# Reading an antibody interface on a bacterial DUF3489 protein

The target, a bacterial DUF3489 domain-containing protein: MASEKIEVENVNHPGKTNRVDAAKYRAARAAMLKLLPKKAPGMTQHEMMVAMRDALPESLFPGTTTSWWMKTVQLDLEAKGLVVREATKPLRWRKK

The starting binder, an antibody Fv: VH: EVQLVQSGAEVKKPGESLKISCKGSGYTSTKLWIGWVRQMPGKGLEWMGIIYLDAGIKRYSPSFQGQVTISADKSITTAYLQWSSLKASDTAMYYCARRDFPPDLDYWGQGTLVTVSS VL: DIVMTQTPLSSPVTLGQPASISCRSSQSLLYDDGTHLLSWLQQRPGQPPRLLIYDASNRASGVPDRFSGSGAGTDFTLKISRVEAEDVGVYYCMQYRSSLRTFGGGTKVEIK

Structure prediction before any mutation:
Amino acid sequence: MASEKIEVENVNHPGKTNRVDAAKYRAARAAMLKLLPKKAPGMTQHEMMVAMRDALPESLFPGTTTSWWMKTVQLDLEAKGLVVREATKPLRWRKK
Amino acid sequence: EVQLVQSGAEVKKPGESLKISCKGSGYTSTKLWIGWVRQMPGKGLEWMGIIYLDAGIKRYSPSFQGQVTISADKSITTAYLQWSSLKASDTAMYYCARRDFPPDLDYWGQGTLVTVSS
Amino acid sequence: DIVMTQTPLSSPVTLGQPASISCRSSQSLLYDDGTHLLSWLQQRPGQPPRLLIYDASNRASGVPDRFSGSGAGTDFTLKISRVEAEDVGVYYCMQYRSSLRTFGGGTKVEIK
Repeated sequence: MASEKIEVENVNHPGKTNRVDAAKYRAARAAMLKLLPKKAPGMTQHEMMVAMRDALPESLFPGTTTSWWMKTVQLDLEAKGLVVREATKPLRWRKK
Repeated sequence: EVQLVQSGAEVKKPGESLKISCKGSGYTSTKLWIGWVRQMPGKGLEWMGIIYLDAGIKRYSPSFQGQVTISADKSITTAYLQWSSLKASDTAMYYCARRDFPPDLDYWGQGTLVTVSS
Repeated sequence: DIVMTQTPLSSPVTLGQPASISCRSSQSLLYDDGTHLLSWLQQRPGQPPRLLIYDASNRASGVPDRFSGSGAGTDFTLKISRVEAEDVGVYYCMQYRSSLRTFGGGTKVEIK
């Protein structure tokens, strides 16, 4: 079977979904949920990108694809209410 | 004041096990990444790996994968570097260093000298 | 692996004179956010490494302004505007563009 796909949401585009590689999504989701704090104010995108780089296998997420998958998972989890955006400057994210 | 305090120097024989420690002094958070760096006598610096204390997420340099174990006890803000069977070639200074945001490896422990000789 | 090449291997300098250390990477160290993920470390004799410069050009806390970093892409430079006796030691560049951090071979700065 060709690689499994999974539908993801985007909090910025309610009602629209995208289909992405399920294995990569699941790996990035698991890492993000381990890295994000529950306590406010949370992590910036830069902080999360750097942390995700150390947490994900390089063979599965080469180069700049880590940043794309981090953003993809963040927007999906935010749409599903598992991740919250804090109105700080710069913006920060945490687990609900 | 925030510091990284490492366990004391070790003198060992080949085949013995060893676990050395790196404790974050003055920390109140387990949101701490600790990396390990080897410096062989008279040589430069070598990256060994890193651990996130809070969740135990770790990544090894390929050269050290299977050669050492990196671990942590977040309840005491401590990271560990461990050998099950030391070799003479493991003789080196071992440093721990903190990764913070945005600087990488901004604070370094004092080092732990490990000497392995027959 | 990203290979880091430092020159010179040794830099004997008269007190009060400038020193310049070069670091070249086998791949670009530029990250998506526009920063270059390169640090400079100082190791004084008998001491652990100390962070001097991060993101190619930012001085770490407590680092004197006689130390400056510059460069982009694959070519980076650490400059010491006026070398002092306390600056003796070995200087390393380190890239963290990859999760596998790699170091330059080091440059020994000494007073002649």

The site is mostly helical. Target R53 and D54 form a charged centre where both antibody chains meet. On one side, the heavy chain covers target K34, L35 and P37. On the other, light-chain CDR-L1 faces target H46, M49 and S67. Numbering runs sequentially along each chain and follows no antibody scheme.

Every structure and binding outcome here is computed, with nothing measured. Each design is compared with the baseline, the best design up to that point.

## CDR-H2 and the central helix

Would heavy-chain A55->D/R59->E help or hurt the interaction with the target?

Prediction: Hurt, badly. In the baseline, heavy-chain R59 rests against target D54 and hydrogen-bonds to the backbone of target L56, while heavy-chain A55 grazes target K34. The variant cannot be placed reliably, so its contacts are unknown. Added negative charge near target D54 and E58 may be repulsive, though neither mutation is tested alone. Both are dropped.

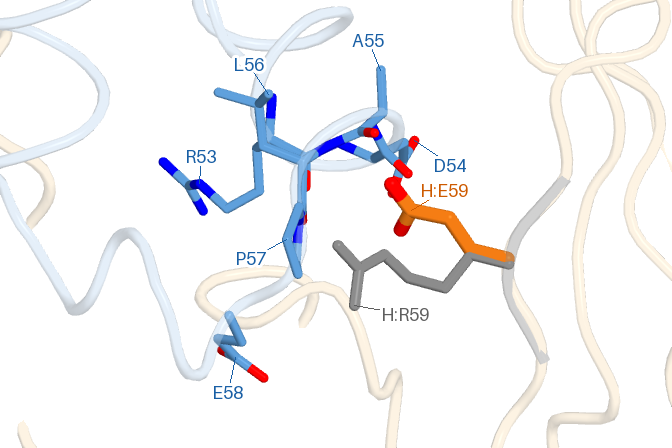
Heavy-chain R59->E, laid onto the earlier pose, with the old side chain gray, the new one orange and target residues including D54, L56 and E58 blue. Only one of the repeated predictions is pictured each time, with dashes for its possible hydrogen bonds; only those that persist from model to model count as bonds in the text.

## CDR-L1 and its neighbours around target M49

Is heavy-chain P102->N/light-chain Y31->F likely to improve, impair or maintain binding?

Prediction: Likely improves. Heavy-chain N102 settles against target H46, which the proline only brushes. Light-chain F31 keeps the tyrosine's packing with target M49 but gives up its contacts with target R53, including a hydrogen bond. This comparison cannot divide the credit, and both mutations enter the baseline.

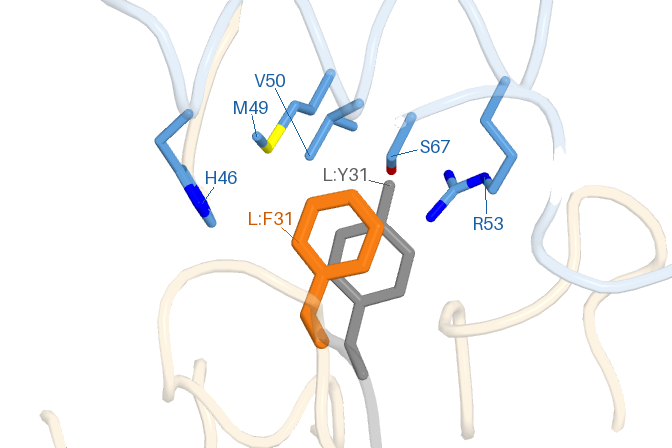
Light-chain Y31->F beside target H46, M49, V50 and R53.

Up, down or flat: binding after the reversal, light-chain F31->Y?

Prediction: Down. Either ring lies against target M49. Tyrosine also reaches target S67, while light-chain D32 loses its hydrogen bond to that serine. Only a hydroxyl separates the designs, which suggests that a wholly nonpolar ring better suits the surface around the methionine. F31 stays.

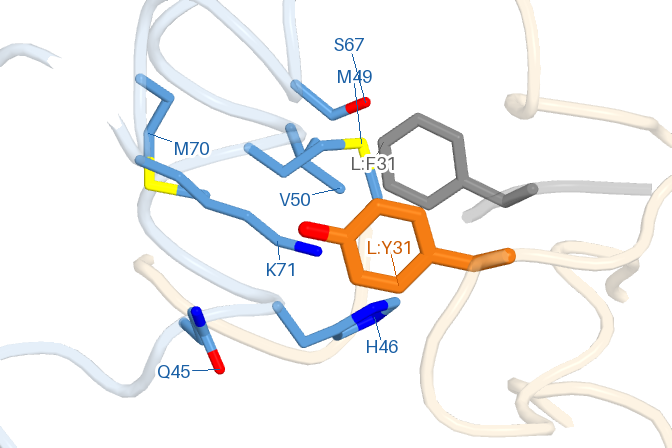
Light-chain F31->Y near target M49, V50 and S67.

Is the heavy-chain I57->V/light-chain F31->Y variant likely to gain or lose affinity?

Prediction: Likely to lose affinity. Heavy-chain I57 spans target K34 and A55, whereas the shorter valine reaches only K34. Light-chain Y31 still meets target M49, but light-chain D33 loses its hydrogen bond to target H46. Since tyrosine is unfavorable alone, the valine's share is uncertain. Neither is kept.

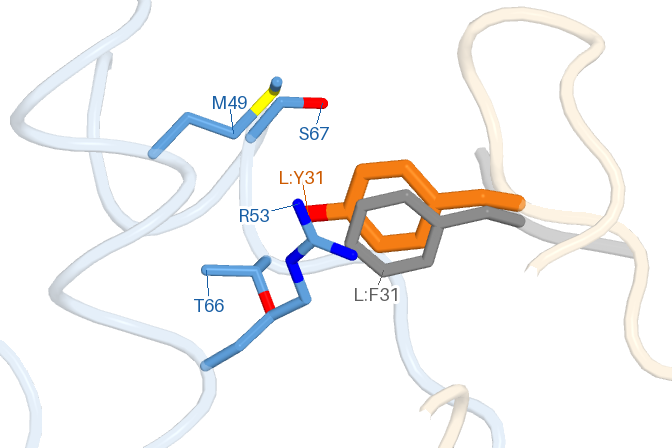
Light-chain F31->Y near target M49, R53 and S67, with the old binder laid onto the new pose.

## CDR-L3 at target R53 and D54

Would light-chain R101->N help or hurt the interaction?

Prediction: Hurt. The arginine forms a salt bridge with target D54, despite lying near the positive charge of target R53. Asparagine loses the bridge and only skims R53, and heavy-chain R99 comes away from target V50. The bridge appears to be worth more than any repulsion costs, so R101 remains.

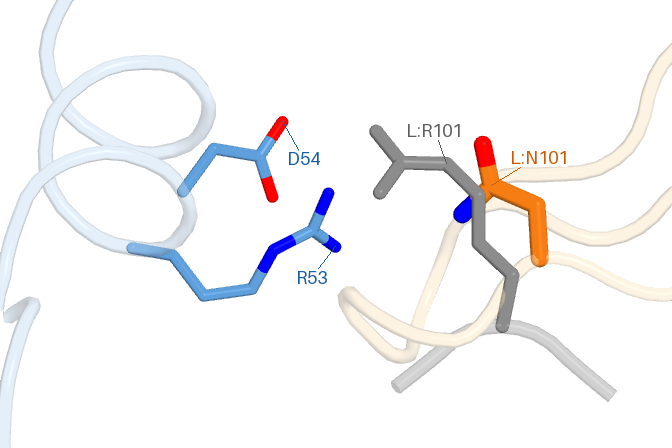
Light-chain R101->N facing target R53 and D54.

Does light-chain S99->A improve, impair or maintain binding?

Prediction: Likely improves. Both residues sit against target R53, so the contacts offer no clear explanation. One possibility is that a methyl group suits the hydrocarbon stem of the arginine better than a hydroxyl, which is costly to bury without a partner. A99 joins the baseline.

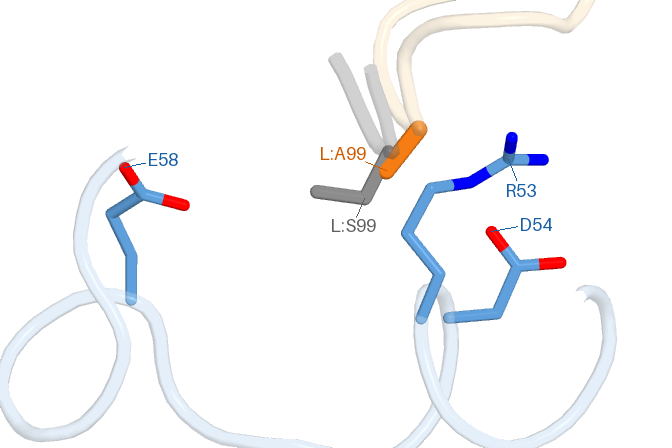
Light-chain S99->A with target R53, D54 and E58.

Up, down or flat: binding after light-chain R97->W?

Prediction: Flat. This position hydrogen-bonds to target R53 through its backbone, and the bond survives the swap. Tryptophan adds packing against target R53 and T64, but hydrogen bonds from light-chain D33 to target H46 and from light-chain Y96 to target R53 disappear. Gains and losses may cancel, and the baseline keeps R97.

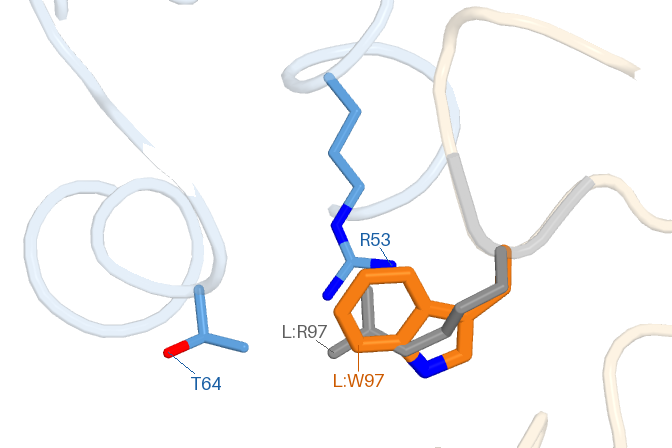
Light-chain R97->W beside target R53 and T64.

## The flanks at target L35 and M49

Is the heavy-chain Y52->K/light-chain L37->I variant likely to gain or lose affinity?

Prediction: Likely to lose affinity. Heavy-chain Y52 leans on target L35 and hydrogen-bonds to the backbone of target K34, while lysine finds no lasting partner. Light-chain I37 presses against target H46 and M49, where leucine lightly touches H46, V50 and R53. The pose shifts, and heavy-chain K31 and W33 lose their packing with target P37 and L35, respectively. Either mutation could be responsible, and both are discarded.

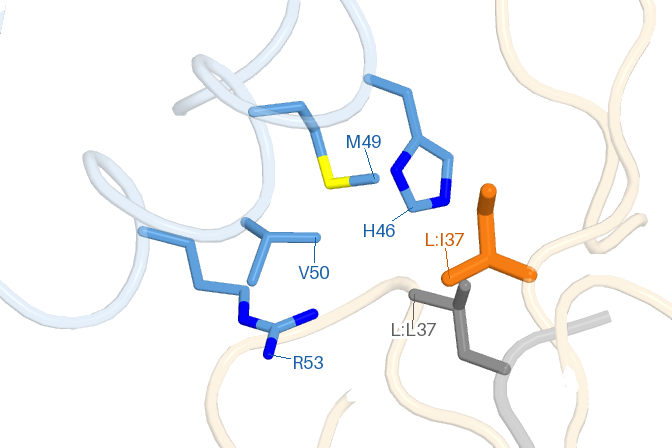
Light-chain L37->I among target H46, M49, V50 and R53.

Would light-chain F31->I help or hurt the interaction?

Prediction: Hurt. In this baseline, the phenylalanine covers target H46, M49 and V50. Isoleucine makes only glancing contact with H46 and M49. Being hydrophobic seems insufficient here without the reach and flat face of the ring, so F31 is retained.

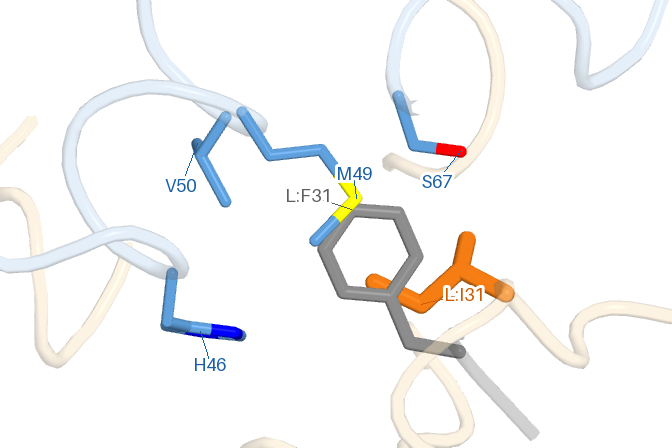
Light-chain F31->I with target H46, M49 and V50.

## The CDR3 loops along the central helix

Is light-chain R97->H/A99->K likely to improve, impair or maintain binding?

Prediction: Likely impairs. H97 preserves the backbone hydrogen bond to target R53. K99 lies against R53 as alanine does, and adds a salt bridge to target E58 and a hydrogen bond to the backbone of target F61. These gains do not explain the outcome. Immobilizing and desolvating a lysine might cost more than they return, but the histidine could also matter. The baseline stands.

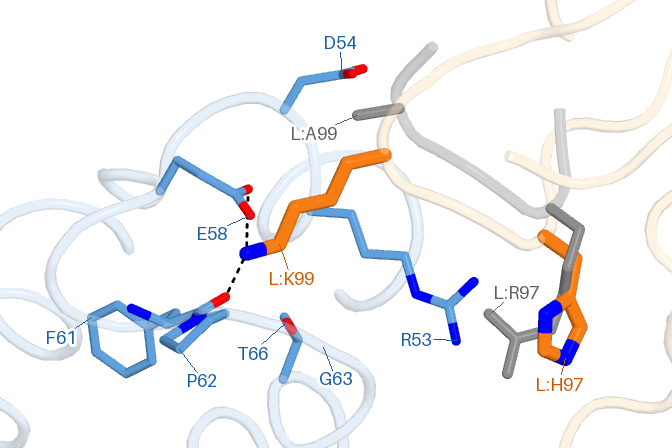
Light-chain R97->H/A99->K near target R53, E58 and F61.

Up, down or flat: binding after heavy-chain F101->L?

Prediction: Up. Phenylalanine and leucine both nestle against target M43 and E47, so no new partner accounts for the gain. The smaller leucine may fit more comfortably against the methionine and the glutamate's carbon chain. L101 is carried forward.

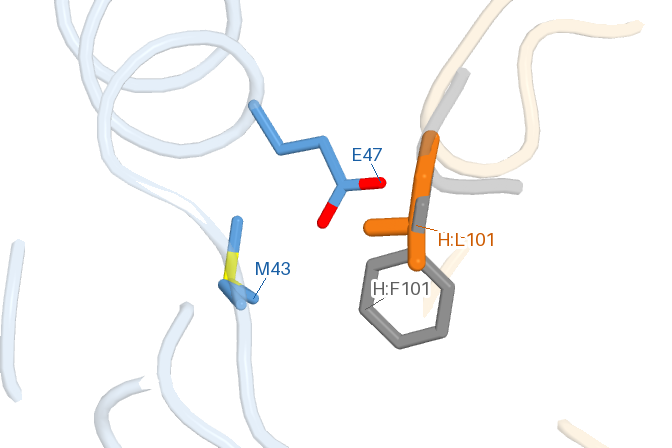
Heavy-chain F101->L beside target M43 and E47.

Is the light-chain R101->P variant likely to gain or lose affinity?

Prediction: Likely to lose affinity. Proline gives up the salt bridge to target D54 and makes no consistent contact of its own. Heavy-chain W33 and R99 also lose packing with target L35 and V50, respectively. Proline may distort the loop, but the similar result with asparagine points to the missing bridge. R101 stays.

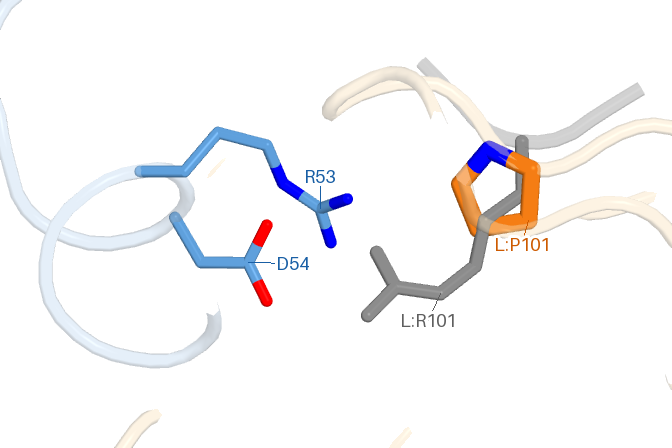
Light-chain R101->P facing target R53 and D54.

## The rims around target H46 and P37

Would light-chain L37->F help or hurt the interaction?

Prediction: Hurt, by a wide margin. Leucine just reaches target H46 and R53, whereas phenylalanine bears directly on H46, M49 and V50. Across the site, however, heavy-chain K31 loses its contacts with target K34 and P37. The larger ring may improve local packing at the expense of how the whole antibody sits. L37 is kept.

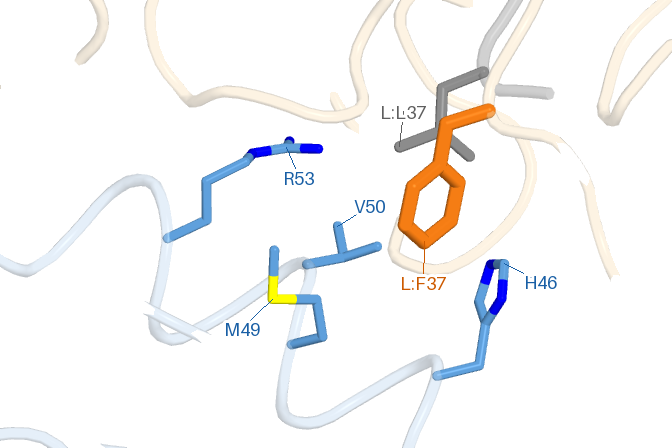
Light-chain L37->F among target H46, M49, V50 and R53.

Does heavy-chain K31->L improve, impair or maintain binding?

Prediction: Likely impairs, severely. Lysine lies along target L36 and P37 and hydrogen-bonds to the backbone of target K34. Leucine exchanges all of that for contact with target M43. A long stem ending in a hydrogen-bond donor seems to suit this edge, even with the like charge of target K95 nearby. K31 remains.

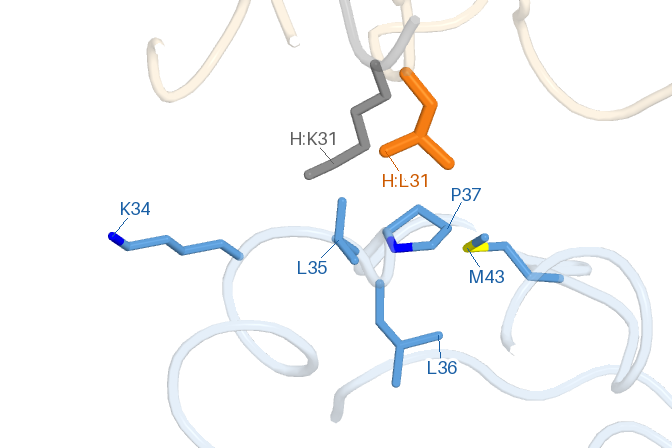
Heavy-chain K31->L with target K34, L36, P37 and M43.

Up, down or flat: binding after light-chain L37->T?

Prediction: Down. Of leucine's faint contacts with target H46 and R53, threonine keeps only the latter. Heavy-chain K31 again lets go of target K34 and P37. Since both a larger and a smaller replacement disturb that distant edge, leucine may act as a spacer that sets the antibody's angle. It stays in the baseline.

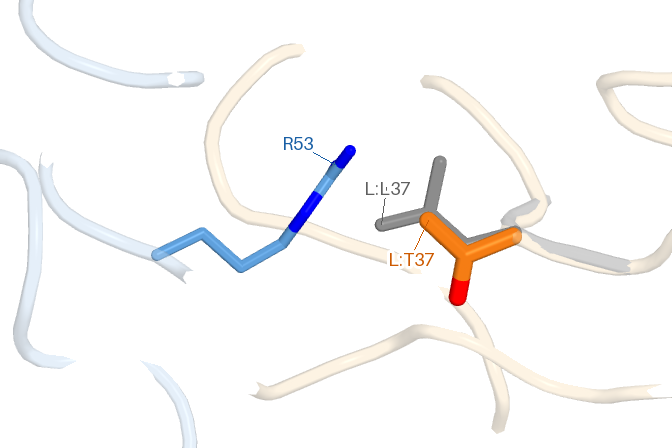
Light-chain L37->T near target R53, with the old binder laid onto the new pose.

Is the heavy-chain Y52->W variant likely to gain or lose affinity?

Prediction: Likely to lose affinity. Both aromatic side chains rest on target L35, leaving the difference unexplained by contacts. Tryptophan may be too bulky, and it lacks the hydroxyl that could account for tyrosine's bond to the target backbone in some models. Y52 is retained.

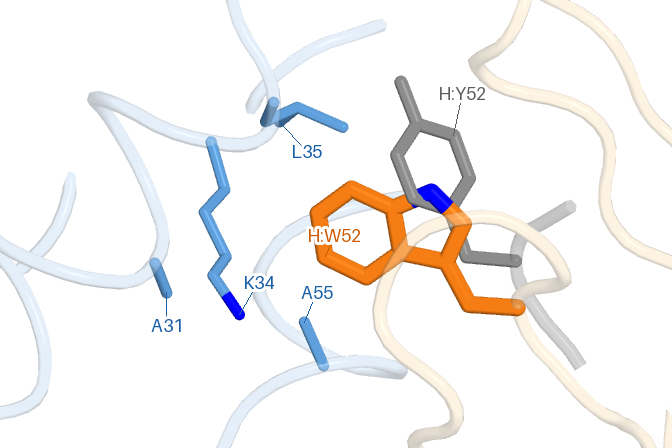
Heavy-chain Y52->W beside target K34, L35 and A55.

Would light-chain T35->I help or hurt the interaction?

Prediction: Help. Target H46 is the packing partner before and after, so the reason has to be inferred. Isoleucine keeps threonine's branched shape but replaces its hydroxyl with an ethyl group, plausibly offering the histidine ring more nonpolar surface. I35 enters the baseline.

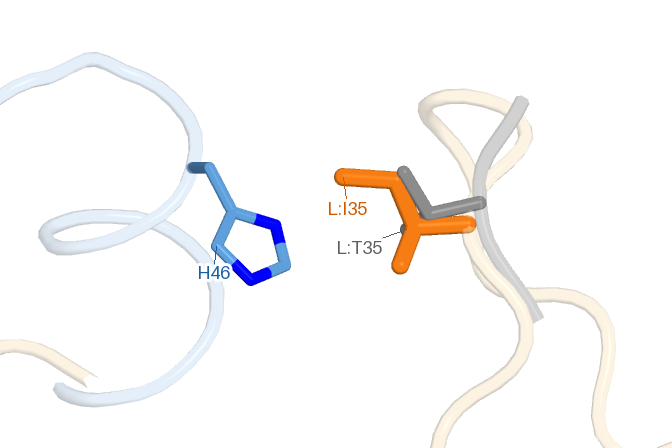
Light-chain T35->I against target H46.

On this baseline, does heavy-chain K31->L improve, impair or maintain binding?

Prediction: Likely impairs. Leucine holds on to target P37 this time, but loses the lysine's packing with target L36 and its hydrogen bond to the backbone of target K34. That bond is missing from both leucine designs, which supports a role for the lysine's polar tip. K31 stays.

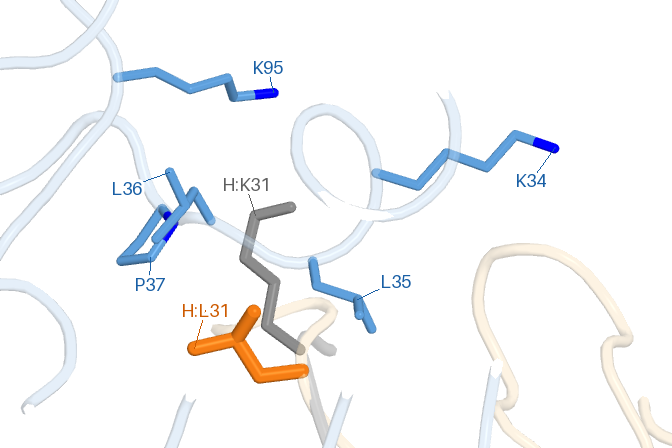
Heavy-chain K31->L with target K34, L36, P37 and K95.

## The whole interface

The best design overall carries heavy-chain F101->L/P102->N and light-chain Y31->F/T35->I/S99->A. It is predicted to bind far better than the starting antibody, and its interface is modelled with confidence.

Its sequence: VH: EVQLVQSGAEVKKPGESLKISCKGSGYTSTKLWIGWVRQMPGKGLEWMGIIYLDAGIKRYSPSFQGQVTISADKSITTAYLQWSSLKASDTAMYYCARRDLNPDLDYWGQGTLVTVSS VL: DIVMTQTPLSSPVTLGQPASISCRSSQSLLFDDGIHLLSWLQQRPGQPPRLLIYDASNRASGVPDRFSGSGAGTDFTLKISRVEAEDVGVYYCMQYRSALRTFGGGTKVEIK

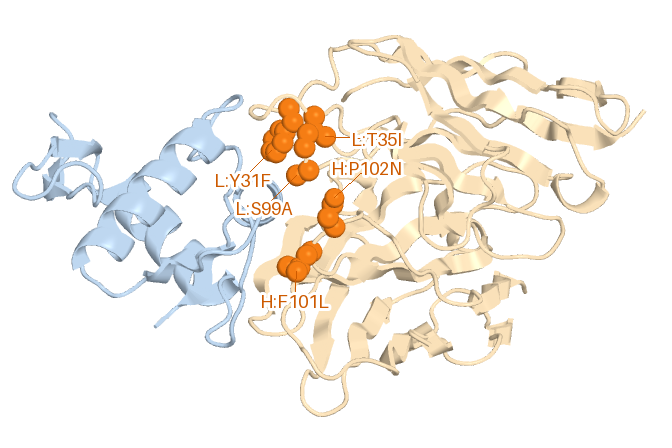
The final complex, with the target pale blue, the binder pale orange and the side chains that differ from the start as orange spheres.

At the centre, the predictions favor arginines at heavy-chain 99 and light-chain 101, both forming salt bridges with target D54, although only the light-chain one is tested. Target R53 is held by the backbones of light-chain Y96 and R97, and heavy-chain R59 hydrogen-bonds to the target backbone nearby. Toward target K34, L35 and P37, the favored arrangement has lysine at heavy-chain 31 and tyrosine at heavy-chain 52, with heavy-chain W33 and I57 supplying further packing.

Elsewhere, the models prefer nonpolar side chains of a particular size: phenylalanine at light-chain 31 over target M49 and V50, isoleucine at light-chain 35 against target H46, alanine at light-chain 99, and leucine at heavy-chain 101 against target M43 and E47. Heavy-chain N102 comes along without its own contribution being isolated.

The predictions argue against making heavy-chain 55 and 59 acidic together, removing the light-chain salt bridge to target D54, or resizing light-chain L37. Extra contacts alone are a poor guide on this target, and the favored design fits the H46 and M49 surface while keeping its hold on the K34 and P37 edge.